The target was YabP, a sporulation protein from the Heliobacteriaceae, and the sequence used may represent a single domain. The site lay mainly along its strands and adjoining loops, with a contribution from the helix near the C-terminus. All structures and outcomes described here were computed, and none was measured in an experiment.

Target sequence: MDVHGDKAHGFAVTDRKSITIRGVTQVGAFDEVEIYMVTVRGPLLLRGEGLQITQLNLDDKVLSVEGRIDAVQYVEEHSPQNLKQKGKNLLERLLR

Starting binder, a 70-residue minibinder: MTIAEKRAALREKFARKSRAIARRHRENTRRWRRGDISFEELMALLNDALSVMLRERKREFGAVRAEEQQ

The binder met the target with two helices. On the first, Arg19 formed a salt bridge with target Glu32, Ala22 and His25 lay against target Phe30, and Thr29, Trp32 and Arg33 reached the target's Leu91 or Leu95. On the second, Phe39, Met43, Leu46, Leu50 and Leu54 ran across the strands, and Arg57 paired with target Glu66. Each candidate was made from, and compared with, the best design up to that point, called the baseline.

A15R was predicted to be beneficial. On the binder's first helix, Ala15 had only grazed target Glu32 and Gln52, whereas the long, positively charged arginine formed a salt bridge with Glu32. That added charge pairing probably explained the gain, and the candidate became the baseline.

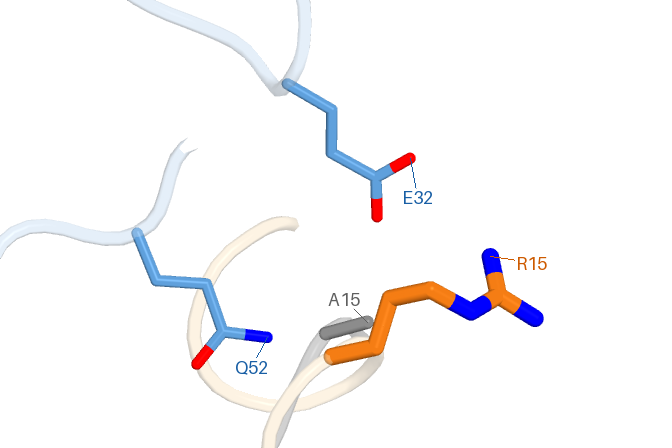
A15R beside target Glu32 and Gln52, with the old side chain in gray, the new one in orange and target residues in blue. Here and below, any dashes link polar atoms that lie close in one sampled model; a bond that most other predictions lack is treated as absent in the text.

A22F was strongly disfavored by the calculation. Binder Ala22 had rested on target Phe30, and the phenylalanine also reached target Ala29 and Leu94. Binder Arg26 and Thr29 gained contacts near the target's C-terminus, but Leu50 lost target Ile53. A ring in so close a fit may have shifted the binder, a reminder that extra contacts need not improve a design.

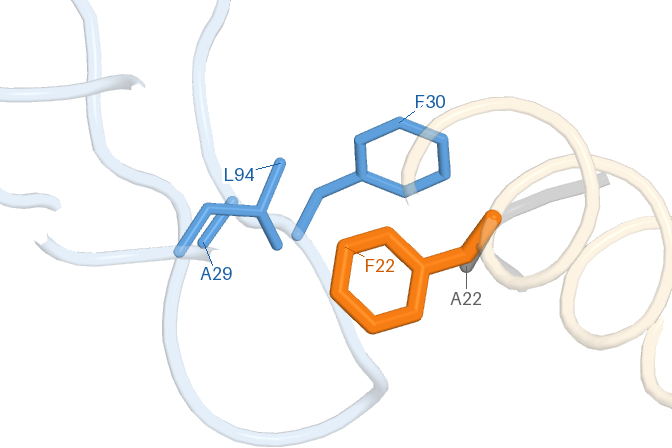
A22F with target Ala29, Phe30 and Leu94.

I21H ranked worse. Both isoleucine and histidine at this first-helix position made only glancing contact with target Phe30, so the contacts offered no explanation.

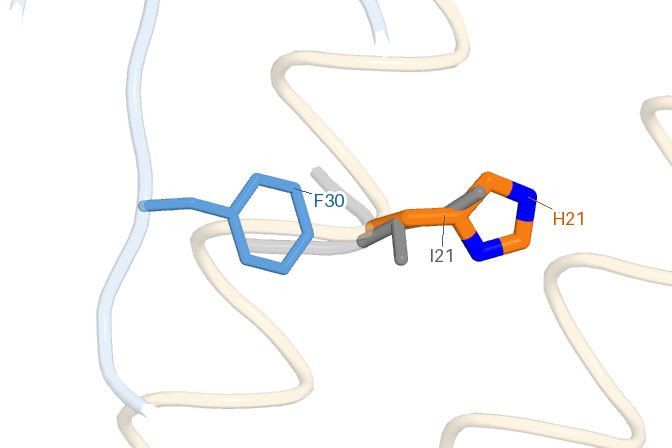
I21H near target Phe30.

F39H was predicted to be neutral. Near the start of the binder's second helix, histidine lay against target Gln26 as phenylalanine had. This polar neighbor apparently accepted either ring, and the baseline kept Phe39.

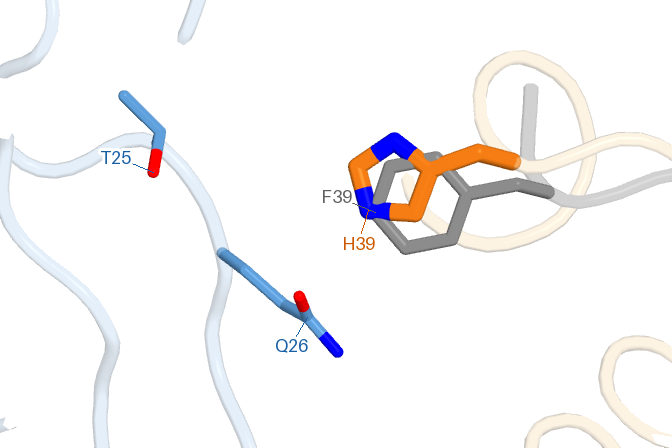
F39H with target Thr25 and Gln26.

R15N+R19H+L54F gave a far poorer predicted binder. Both of the binder's salt bridges to target Glu32 disappeared: Asn15 hydrogen-bonded to target Gln52 instead, and His19 scarcely reached Glu32. Phe54 spread over target Ile53 through Leu56, where leucine had touched only Thr54. Elsewhere, binder Asn47 and Arg57 gained hydrogen bonds to the target backbone, while Leu50 lost target Ile53. Leaving Glu32 without its positive partners was a plausible cause, although the three mutations could not be separated.

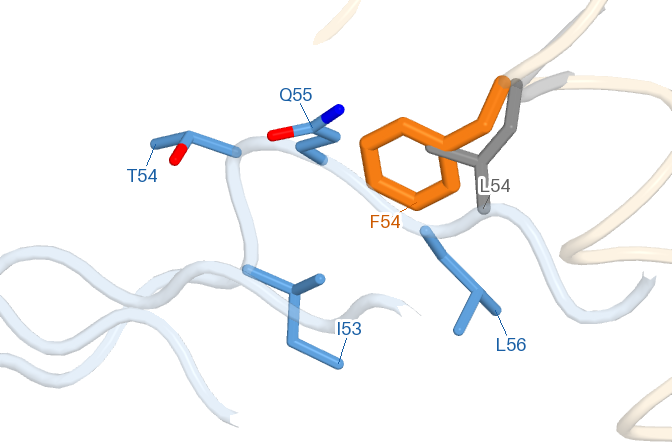
L54F with target Ile53, Thr54, Gln55 and Leu56, the old binder laid onto the new pose.

I21E was predicted to be deleterious. Glutamate skimmed target Phe30 just as isoleucine had, leaving the contacts uninformative again. Together with the histidine result, this suggested that binder position 21 preferred a nonpolar side chain.

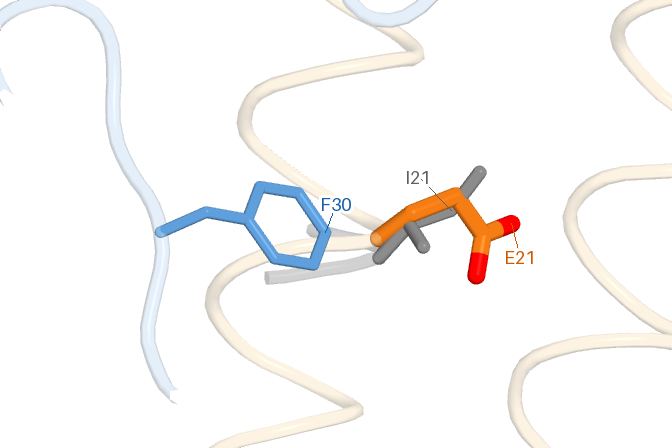
I21E near target Phe30.

A22Y ranked far worse. The tyrosine kept alanine's contact with target Phe30 and extended to Asp31, while binder Phe39 picked up target Leu91. Both aromatic replacements had now fared badly, consistent with there being little room between the first helix and Phe30.

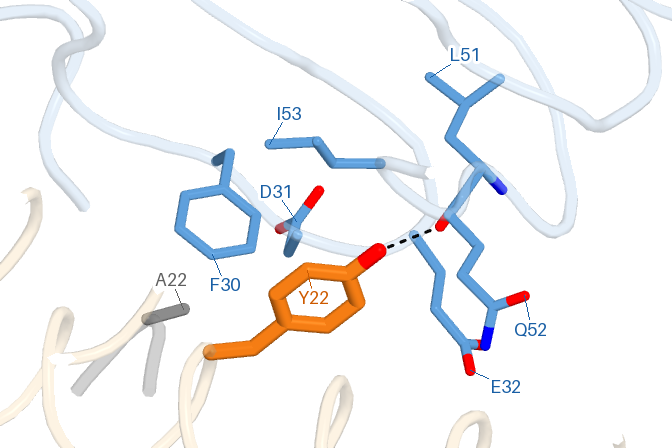
A22Y with target Phe30, Asp31, Glu32 and the nearby Leu51, Gln52 and Ile53.

The calculation disfavored L50V. In the middle of the binder's second helix, Leu50 had spanned target Ile53 and Leu56, but the shorter valine reached only Leu56. Leucine probably covered this hydrophobic patch more fully, and valine is also less comfortable in a helix.

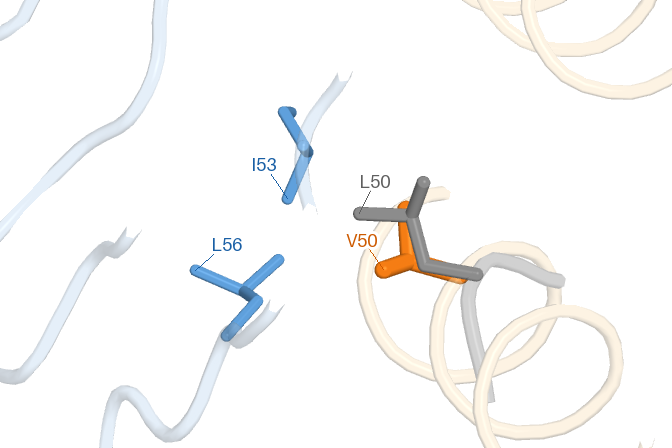
L50V with target Ile53 and Leu56.

S18V was predicted to be strongly deleterious. Ser18, on the first helix, had lightly brushed target Phe30. With valine, the binder could not be placed reliably, so there were no new contacts to interpret. Valine branches at its beta carbon, next to the backbone, and bulk at that point may have been hard to accommodate.

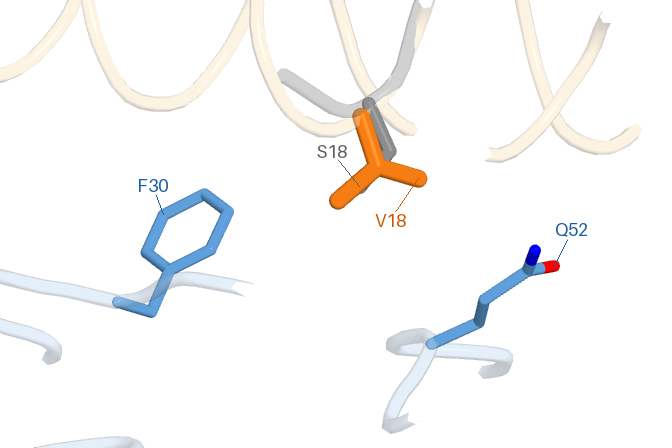
S18V with target Phe30 and Gln52.

R15M+I21V+L46I ranked about level with the baseline and was not kept. Met15 traded the salt bridge for packing against target Glu32, Gly50 and Gln52, and Val21 remained at the fringe of target Phe30. Ile46 retained Phe30 but gave up leucine's contacts with target Val27 and Leu56, and binder Leu50 lost target Ile53. Meanwhile, the binder's Arg11 backbone and Arg57 hydrogen-bonded to target Gln52, and Trp32 met target Lys88. Gains and losses may have canceled, so no single mutation was shown to be harmless.

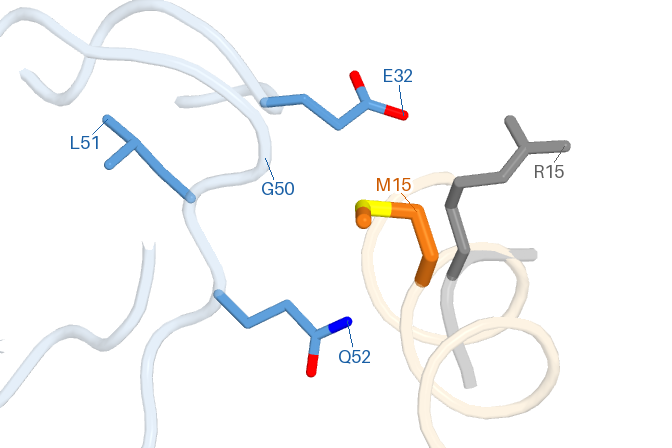
R15M with target Glu32, Gly50, Leu51 and Gln52.

L42I gave a poorer predicted binder. Leu42, on the second helix, had made no consistent contact with the target, whereas isoleucine touched target Leu91. Binder Arg26, Thr29 and Trp32 also gained contacts in that C-terminal region, but Leu46 came away from target Phe30. The new contacts seemingly did not make up for looser packing at the center of the site.

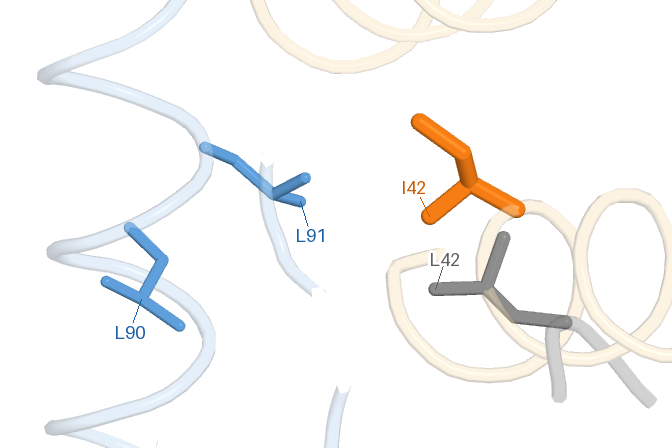
L42I with target Leu90 and Leu91.

I21R was heavily disfavored by the calculation. Isoleucine had hardly touched target Phe30, yet with arginine the model found no trustworthy arrangement of the complex. The result fitted a preference for nonpolar residues here, perhaps reflecting the binder's own structure more than any direct contact.

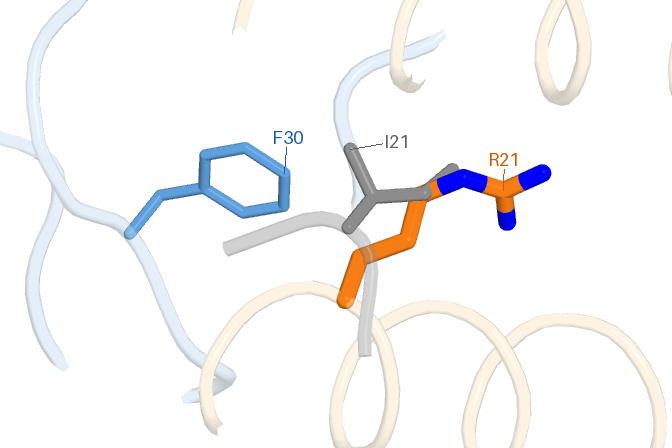
I21R near target Phe30.

R57L ranked much worse. Arg57, toward the far end of the second helix, had formed a salt bridge with target Glu66. Leucine, shorter and uncharged, managed only a faint contact with target Gln52. With no other contact changes noted, the lost charge pair was the likeliest cause.

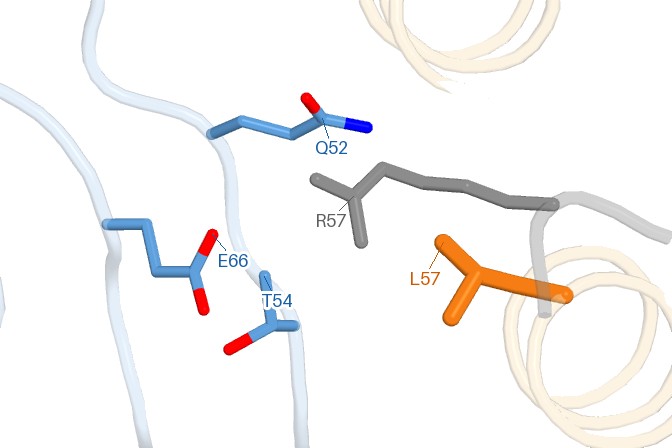
R57L with target Gln52, Thr54 and Glu66.

F14M+I21K+F39M was predicted to be deleterious. Met14 lost phenylalanine's marginal contact with target Gln52, Lys21 stayed at the edge of target Phe30, and Met39 preserved the packing against target Gln26. These small differences explained little. Earlier polar replacements of binder Ile21 made the lysine a suspect, but it was not tested alone.

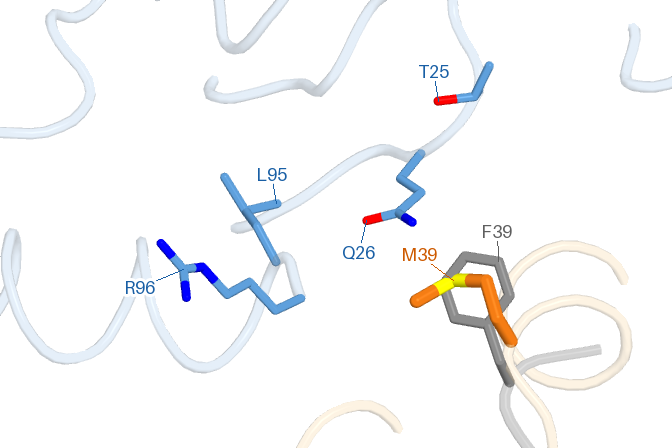
F39M with target Thr25, Gln26, Leu95 and Arg96.

H25L gave a much poorer predicted binder. In the baseline, this first-helix histidine hydrogen-bonded to the backbone of target Val27 and Gly28 while lying against Phe30. Leucine has no polar side-chain atoms for such bonds and merely grazed target Gly28 and Ala29. Binder Leu46 also lost Phe30, although Trp32 and Phe39 found target Glu92 and Lys88, respectively. Histidine probably suited this spot because one ring could both satisfy backbone groups and pack against an aromatic neighbor.

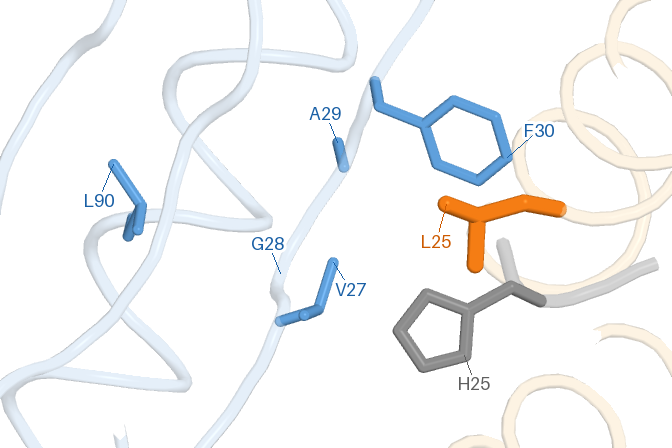
H25L with target Val27, Gly28, Ala29 and Phe30.

N47Q was favored by the calculation. Asn47, on the second helix, had only just reached target Leu56, whereas glutamine formed a hydrogen bond with the backbone of target Leu58. The two side chains end in the same amide, so glutamine's extra methylene likely supplied the necessary reach. The new baseline carried A15R+N47Q.

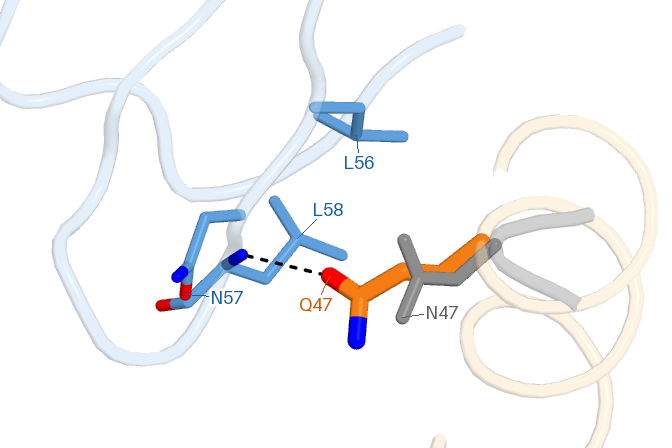
N47Q with target Leu56, Asn57 and Leu58.

S18Q was predicted to be neutral. Where serine had made little contact, glutamine lay against target Phe30 and Gln52 and hydrogen-bonded to the backbone of Leu51 and Ile53, while binder Arg33 lost target Leu95. New hydrogen bonds often just replace bonds to water, which may have limited the gain. Because the larger glutamine was tolerated, size alone could not explain the earlier valine result. Ser18 stayed in the baseline.

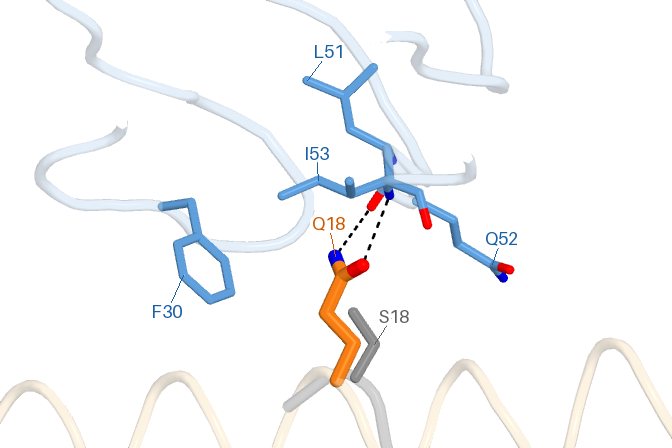
S18Q with target Phe30, Leu51, Gln52 and Ile53.

S18I+T29V+F39Y ranked far worse. Ile18 packed against target Phe30 and Tyr39 kept target Gln26, but Val29 lost threonine's contact with target Leu95. Binder Arg33 also parted from Leu95, and Met43 from Gln26. Isoleucine is beta-branched like valine, so position 18 may again have been responsible, though the losses around Leu95 could equally have contributed.

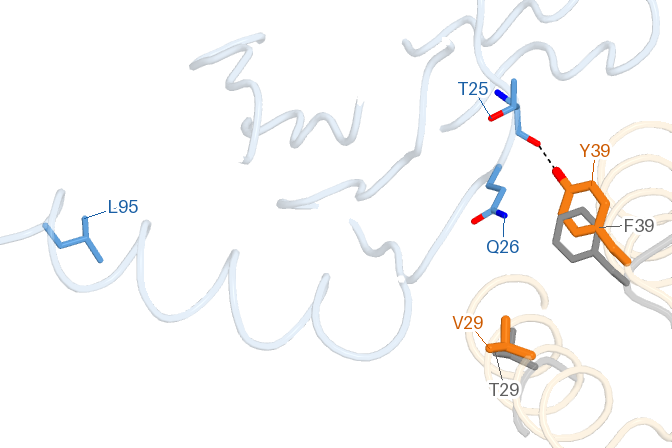
F39Y and T29V with target Thr25, Gln26 and Leu95.

T29L+W32A+F39L gave a better predicted binder and was kept. Leu29 retained threonine's contact with target Leu95 and added Gly28 and Ala29. Trp32 had no persistent target contact in this baseline, nor did the alanine replacing it, and Leu39 touched target Gln26 more lightly than phenylalanine had. Binder Arg26 gained a hydrogen bond to the backbone of target Phe30, Met43 reached target Val27 and Gln47 packed against target Leu58, although Arg33 lost Leu95. Fuller packing at position 29 and the removal of bulky rings may have let the helices settle closer, but the credit belonged to the set.

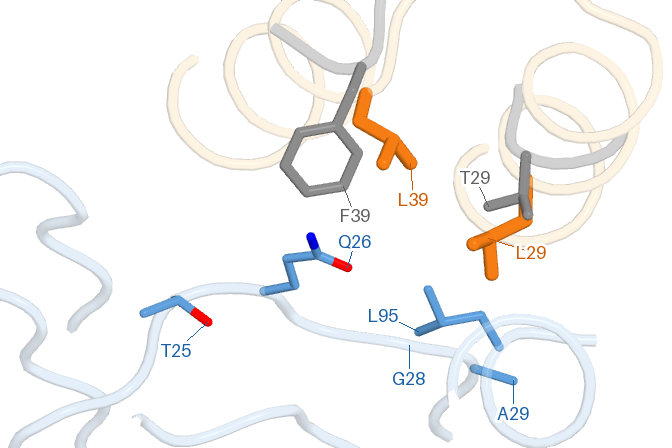
T29L and F39L with target Thr25, Gln26, Gly28, Ala29 and Leu95.

The best design overall therefore carried A15R+T29L+W32A+F39L+N47Q. It ranked far better than the starting binder, and its interface was predicted with confidence.

Final binder: MTIAEKRAALREKFRRKSRAIARRHRENLRRARRGDISLEELMALLQDALSVMLRERKREFGAVRAEEQQ

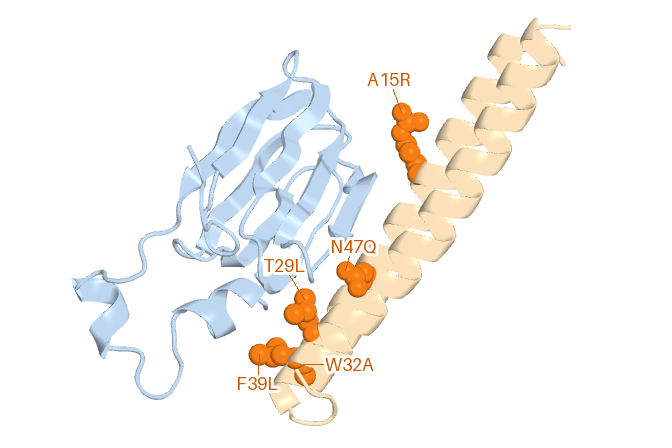
The whole final complex, with the target in pale blue, the binder in pale orange and the side chains that differ from the start as orange spheres.

Taken together, the predictions favored a binder that covered the target's Val27, Phe30, Ile53, Leu56 and Leu58 with well-fitted nonpolar side chains. Binder Met43, Leu46 and Leu50 supplied much of that cover, with Leu54 on target Thr54, a small Ala22 against Phe30 and Leu29 reaching toward Leu95. Around this core, the predictions favored polar groups able to reach the target backbone: His25 to Val27 and Gly28, and Gln47 to Leu58, joined in the final model by Arg26 to Phe30.

The target's acidic residues were best met by arginines, with binder Arg57 at Glu66 and Arg19 at Glu32. Arg15 helped when introduced, although its salt bridge was not among the final model's contacts. Positive charge was not necessarily welcome everywhere, since binder Arg33 ended up near the like-charged target Arg96, a possible repulsion that went untested.

The predictions argued against aromatic rings at binder position 22, beta-branched residues at 18, polar or charged residues at 21, isoleucine at 42 and valine at 50. Replacing His25 or Arg57 with leucine was especially costly, whereas position 39 appeared more forgiving. Across the site, the calculation favored side chains of suitable reach and chemistry over those that simply touched more of the target.